# A minibinder against 2-hydroxymuconate tautomerase

The surface of 2-hydroxymuconate tautomerase covered by this 76-residue minibinder consisted of a helix rich in aliphatic side chains, a neighbouring strand near the N-terminus, and a tryptophan-bearing loop. All structures and binding effects described here came from computation rather than measurement.

Target sequence: MPYVNIKITREGATAEQKRQLIEGATQLLVDVLGKNPATTVVVIDEVDTDNWGIGGIPVTERRRSEAKG

Starting binder sequence: QNYDKVIRNPKEAESLSPKDKKLYILGAKVHRLVRKGGGDGYSGPPVYRIPNPNEIIVTSIDPKTGAFLEFEFDVQ

Folding the sequences together gives this model.
Amino acid sequence: MPYVNIKITREGATAEQKRQLIEGATQLLVDVLGKNPATTVVVIDEVDTDNWGIGGIPVTERRRSEAKG
Amino acid sequence: QNYDKVIRNPKEAESLSPKDKKLYILGAKVHRLVRKGGGDGYSGPPVYRIPNPNEIIVTSIDPKTGAFLEFEFDVQ
């Protein structure tokens, strides 16, 4: 049973965009690996930017630095 | 028995086995799908990891987006 986990930062993805990701990822497993779409599981985790770190720095802080430019 | 492979750029993908190239292609297409659907500001290069013959992990390390993809599948 194929399993796809997509983790993205919570930055405004809509329900429709998430539905398209689920459908698209399922179809890509069909197209590339010939998997059965009826048994493919897709999970989308939206992670608050305070809960996501890169190099020891939360994404919230990285966005603040990038905005200052 | 350590299979773990890391692909940091397209040149490193050239030596992959045919099966691993399919995993890499899948990872690249899922990354493009995520970018199109919700990550318009994303511009960082992805890093691909194949920890075993049945799994690919895609990490997108862009300081602006912080987007991260992880997926695993079983070929049984």

In the starting model, the binder's second helix laid K22, L26, K29, L33 and V34 along the target helix, between target L21 and L33. Binder F68, on the fourth strand, rested against target W52. Each mutant was built on, and compared with, the current lead, initially this starting design.

## L26G

L26G came out far behind in the prediction. Binder L26, in the second helix, had nestled among target L28, L29, V32 and L33, whereas the mutant could not be placed reliably on the target. Glycine offers no side chain to cover such a hydrophobic patch and also tends to destabilize helices, so either effect may have contributed.

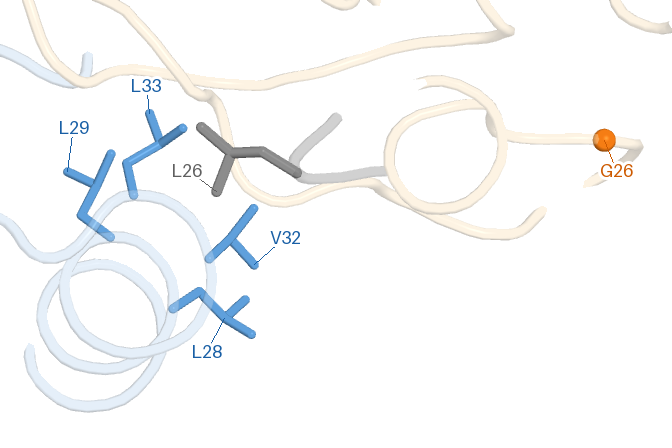
Binder L26G is overlaid on the earlier design's pose, with the old side chain in gray, the new residue in orange, and target L28, L29, V32 and L33 in blue. Each close-up shows one of several predicted models, with close polar atoms joined by dashes; only those that persist from model to model count as bonds in the text.

## L26F+V75R

L26F+V75R was predicted to be strongly deleterious. It put a rigid ring where binder L26 had met the aliphatic patch, and a positive charge where the loop residue V75 had grazed target K35. No dependable binding mode emerged. Crowding and charge repulsion were both plausible, but could not be separated.

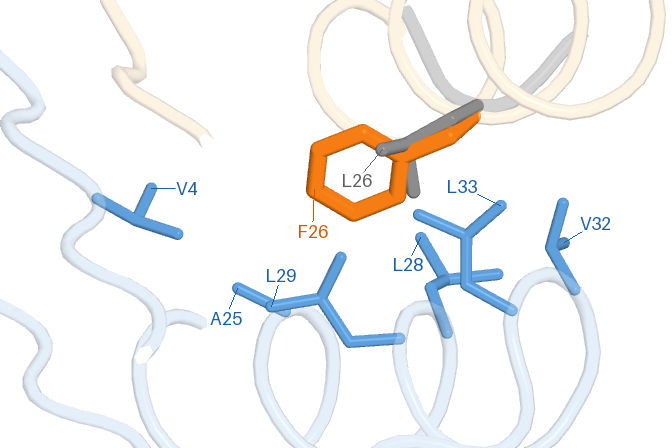
Binder L26F is shown with target V4, A25, L28, L29, V32 and L33.

## L33F+T59Q+A67K

The prediction put L33F+T59Q+A67K far behind the current lead. Binder L33 had lain over the small target residues G24 and A25, between L21 and L28, while binder strand residues T59 and A67 had no persistent target contact. The mutant's placement was uncertain. Phenylalanine may have been too bulky for that shallow hollow, although the strand mutations could also have disturbed the binder.

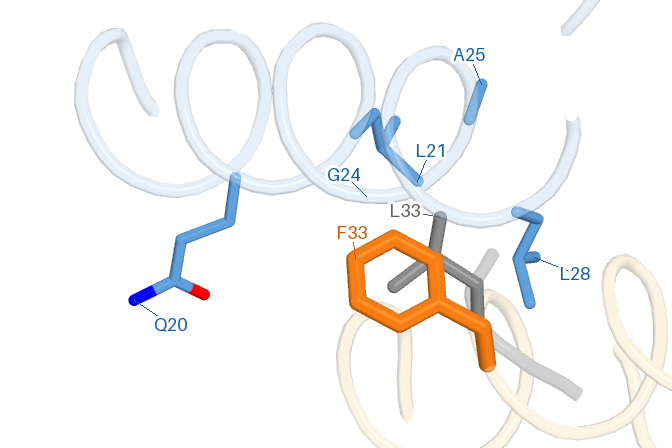
Binder L33F is shown with target Q20, L21, G24, A25 and L28.

## K29F+L69Y

K29F+L69Y came out behind by a wide margin in the prediction. On the binder helix, F29 kept the lysine's contact with target L28 and added V32. On the fourth strand, Y69 leaned on target I8, where leucine had only brushed I6 and K7. The backbone hydrogen bond from binder G37 to target Q17 disappeared, however. The larger rings may have shifted the helix, but the contacts did not fully explain so large a setback.

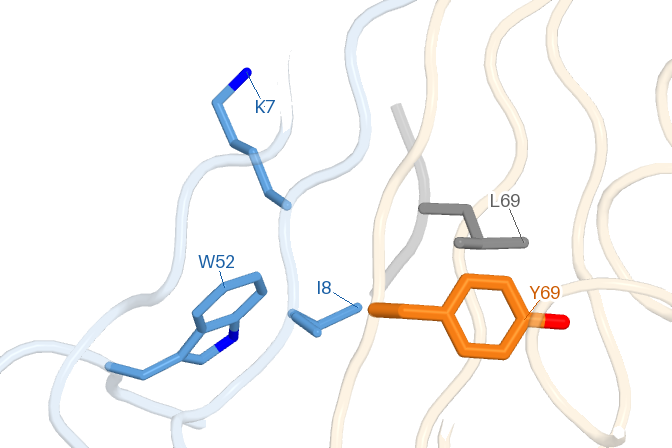
Binder L69Y is shown near target K7, I8 and W52, with the old binder overlaid on the new pose.

## L33I+E72W

A strongly deleterious effect was predicted for L33I+E72W. Binder L33 had occupied the hollow at target G24 and A25, and E72 on the fourth strand had lightly touched target Y3 and V4. The mutant yielded no trustworthy complex. Isoleucine matches leucine in size but branches closer to the backbone, so shape may have mattered, though the bulky tryptophan could equally have been responsible.

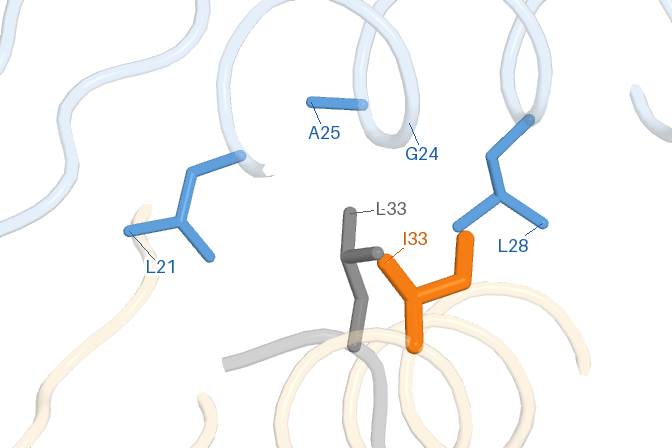
Binder L33I is shown with target L21, G24, A25 and L28.

## L23V

L23V fell far behind in the prediction. Binder L23, in the second helix, had made only glancing contact with target L33, yet the mutant had no well-defined position on the target. That contact hardly accounted for the result. Valine's lower helix propensity, or poorer packing within the binder, might have done so.

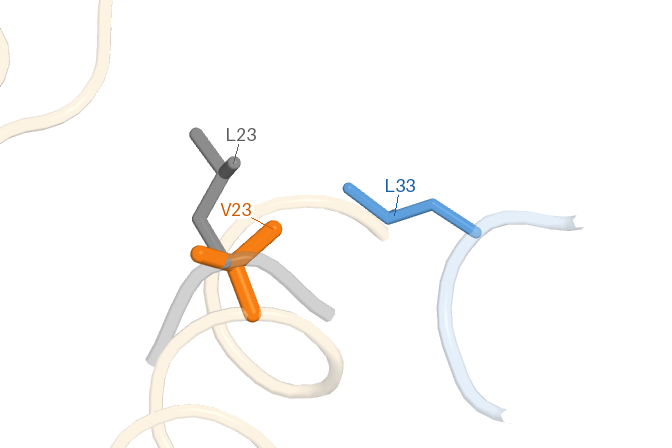
Binder L23V is overlaid on the earlier design's pose beside target L33.

## F71S

F71S was predicted to be highly deleterious. Binder F71, on the fourth strand, had only skimmed target N5, and the serine mutant could not be positioned with confidence. With so little direct contact at stake, a large nonpolar residue here probably served to support the binder's own fold.

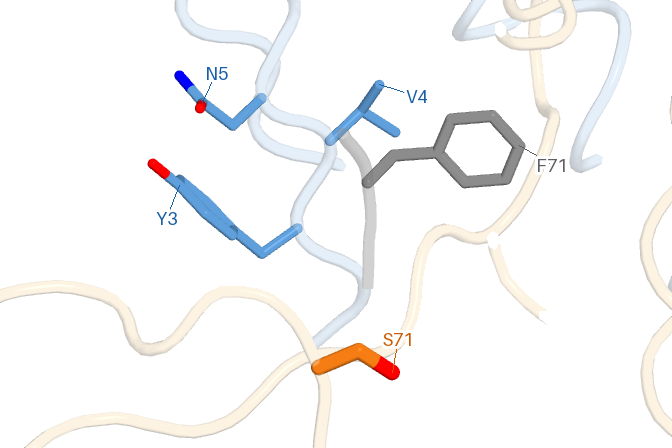
Binder F71S is overlaid on the earlier design's pose beside target Y3, V4 and N5.

## L33R+K64H

L33R+K64H came out far behind in the prediction. Arginine brought a charge to the binder position that had faced target L21, G24, A25 and L28, while histidine replaced a loop lysine in marginal contact with target E66. No reliable complex was obtained. The cost of burying a charge against a nonpolar surface was a likely explanation, although the mutations were not tested separately.

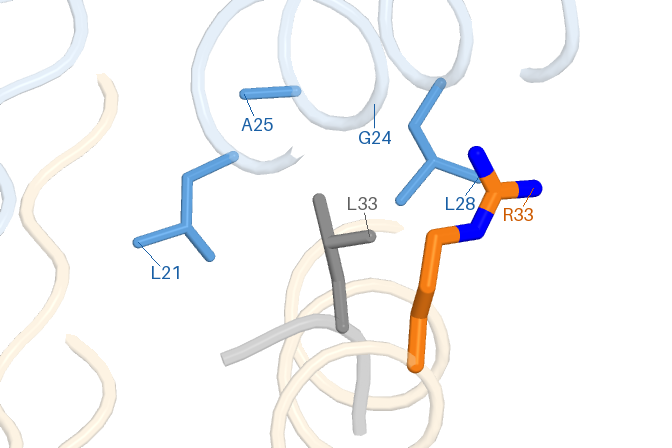
Binder L33R is shown with target L21, G24, A25 and L28.

## G37V+G38L+F71I

G37V+G38L+F71I came out ahead in the prediction and became the current lead. At the end of the binder helix, V37 kept the glycine's backbone hydrogen bond to target Q17 and added packing against Q17, Q20 and L21. L38 reached target I8, Q17 and L21 from a position that had lacked any lasting contact. I71 stayed at the fringe, near target V4, N5 and I6.

Elsewhere, binder F68 gained a backbone hydrogen bond to target T9, and binder V34 lost contact with target I6. Filling the space left by the glycines plausibly helped, though no mutation could be credited alone. Isoleucine at position 71 may have preserved nonpolar support that serine could not.

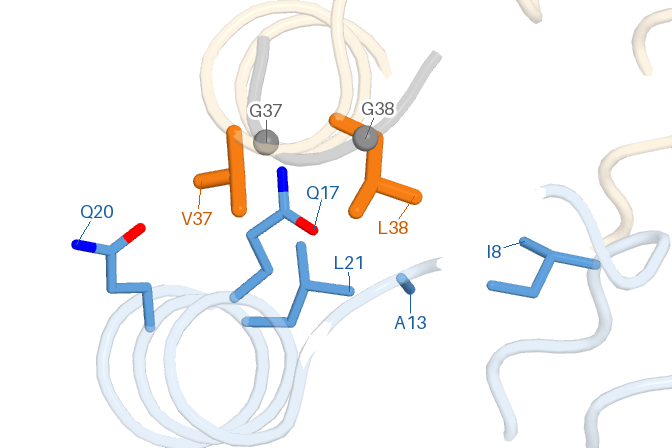
Binder G37V+G38L is shown with target I8, A13, Q17, Q20 and L21.

## V37I+F68Y

V37I+F68Y was predicted to be neutral and was not carried forward. Binder I37 reproduced the valine's contacts with target Q17, Q20 and L21. Y68 retained backbone hydrogen bonding to target T9 and packing against W52 but lost I54, and binder L38 lost target I8. Neither larger side chain appeared to find a new partner.

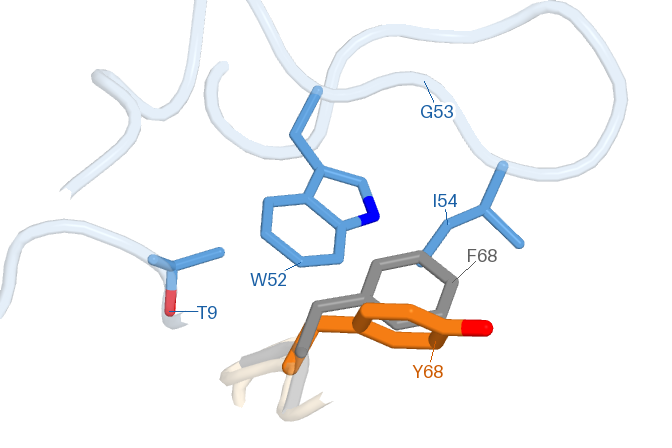
Binder F68Y is shown with target T9, W52, G53 and I54.

## D74T

D74T came out level in the prediction, leaving the current lead in place. Aspartate and threonine on the binder's fourth strand made the same main-chain hydrogen bond with target Y3, which probably explained the tolerance. New contacts from binder I61 and G66 to target W52, and from binder L69 to target I8, brought no evident advantage.

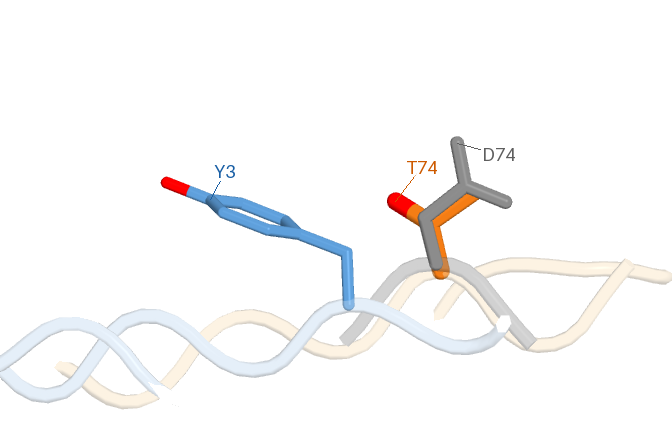
Binder D74T is shown with target Y3.

## L26V+G41K

L26V+G41K was predicted to be beneficial, and both mutations were kept. Binder L26 had been contacting target L28, L29 and V32, and V26 met these along with target L33. In a binder loop, K41 just reached target E11, where glycine had made no regular contact.

Binder V30, V34 and I61 gained packing against target A25, I6 and W52, respectively, while binder L38 lost target I8. A smaller but still aliphatic residue at position 26 may have let the helix settle more favorably, and the lysine may have added electrostatic attraction. Their shares remained unresolved.

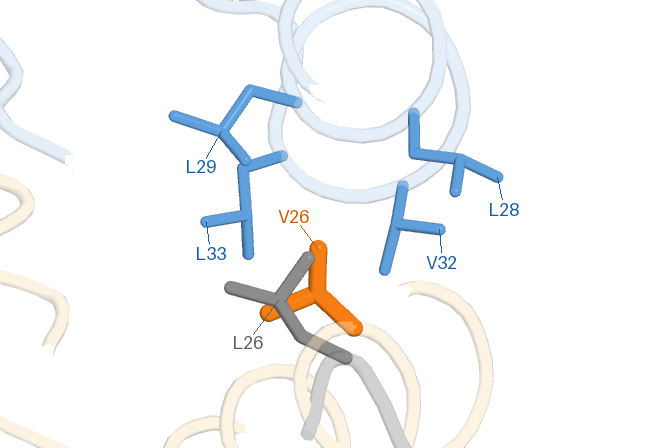
Binder L26V is shown with target L28, L29, V32 and L33.

## F73I

F73I moved ahead in the prediction and became the current lead. On the binder's fourth strand, isoleucine lay against target V4 and L29, just as phenylalanine had. The differences appeared along the binder helix, where L33 gained target A25, V30 lost it, and V26 lost target L28. The smaller, strand-favoring residue may have fitted better between the target's strand and helix, although the contacts alone gave no clear reason.

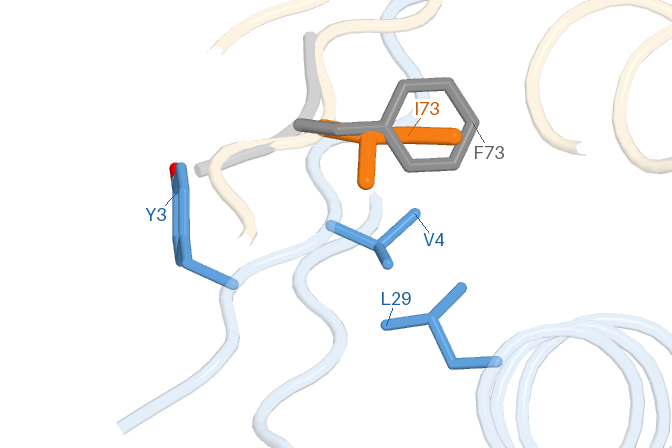
Binder F73I is shown with target Y3, V4 and L29.

## L38T+Y42R+A67G

The prediction was neutral for L38T+Y42R+A67G, which was set aside. Binder T38 only grazed target Q17 and L21, against which leucine had packed. The loop residue Y42 had contacted target I8 and E11 and hydrogen-bonded to the T9 backbone. R42 instead formed a salt bridge with target E66 while lying against the like-charged R63. Position 67 remained peripheral.

Binder P63 and G66 gained backbone hydrogen bonds to target R62 and R63, while binder K41 and T65 lost their hydrogen bonds. Binder V26 regained target L28, and binder K22 lost target L33. Gains and losses appeared to cancel.

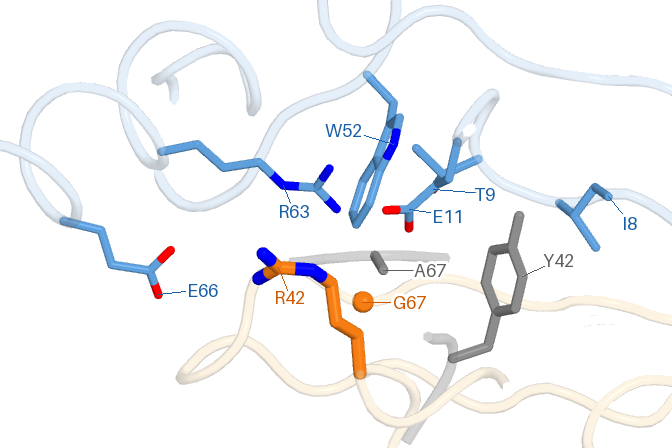
Binder Y42R+A67G is shown with target I8, T9, E11, W52, R63 and E66.

## V37I+F68N

V37I+F68N roughly tied with the current lead in the prediction and was not retained. Binder I37 again matched the valine's contacts. N68 kept the backbone hydrogen bonding to target T9 and the contact with W52, and packed against T9 in place of K7. Binder K41 and L69 lost their contacts with target E11 and I8. Tolerance of both tyrosine and asparagine suggested that position 68 contributed mainly through its backbone.

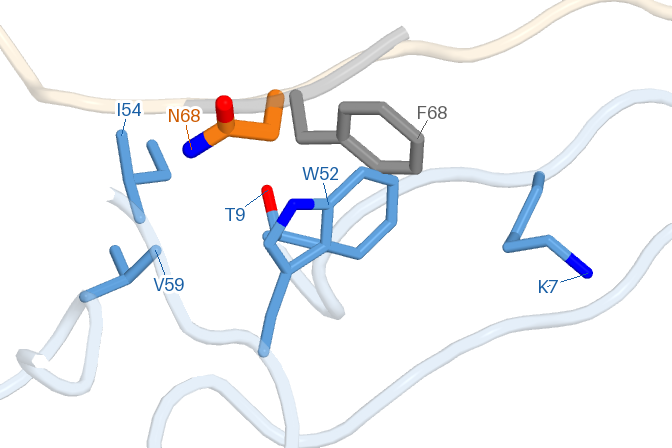
Binder F68N is shown with target K7, T9, W52, I54 and V59.

## E72H+D74E

E72H+D74E was predicted to be neutral, so the current lead stood. These binder strand positions kept their main-chain hydrogen bonds with target N5 and Y3, and E74 added packing against Y3. Binder V26 regained target L28, while binder K22 and I73 lost target L33 and L29, respectively. The strand pairing seemed indifferent to these side-chain changes.

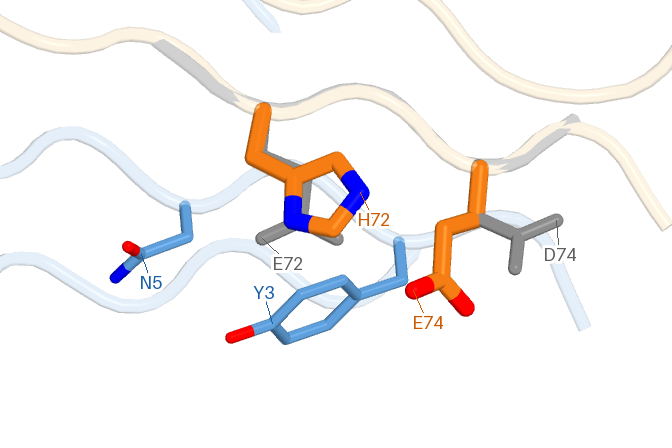
Binder E72H+D74E is shown with target Y3 and N5.

## L26V+G37V+G38L+G41K+F71I+F73I

The best design overall carried L26V+G37V+G38L+G41K+F71I+F73I. It came out far ahead of the starting design in the prediction, with a confidently modelled interface.

Final binder sequence: QNYDKVIRNPKEAESLSPKDKKLYIVGAKVHRLVRKVLGDKYSGPPVYRIPNPNEIIVTSIDPKTGAFLEIEIDVQ

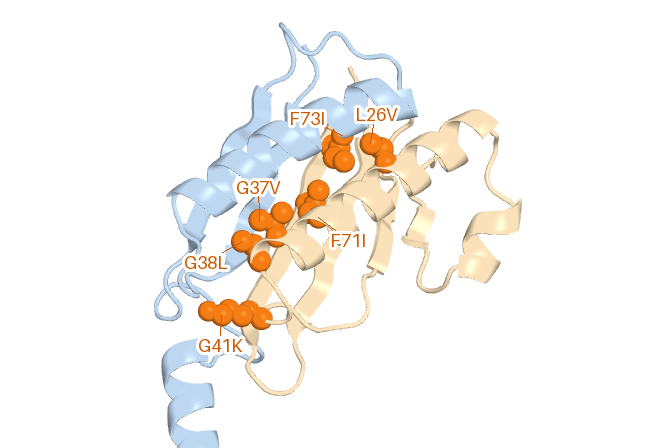
The whole final complex is shown with the target in pale blue, the binder in pale orange, and side chains that differ from the start as orange spheres.

## What the target wanted from a binder

The predictions favored an aliphatic helical face against the target helix. It comprised valine or leucine at binder position 26, leucine at 33 over target G24 and A25, and valines at 30 and 34. Near target Q17 and L21, valine or isoleucine suited position 37, alongside leucine at 38.

They also favored a strand paired with the target's own, through the backbones of binder positions 68, 70, 72 and 74 opposite target T9, K7, N5 and Y3. Side chains at 68, 72 and 74 allowed some variation, whereas 73 preferred isoleucine to phenylalanine and 71 appeared to need nonpolar bulk.

The clearest things to avoid in the binder were glycine at 26, valine at 23 and serine at 71, even though the latter two positions scarcely met the target. Phenylalanine at 26 or 29, tyrosine at 69, tryptophan at 72 and every tested replacement of L33 were also disfavored in the predictions, though each was seen only alongside other mutations.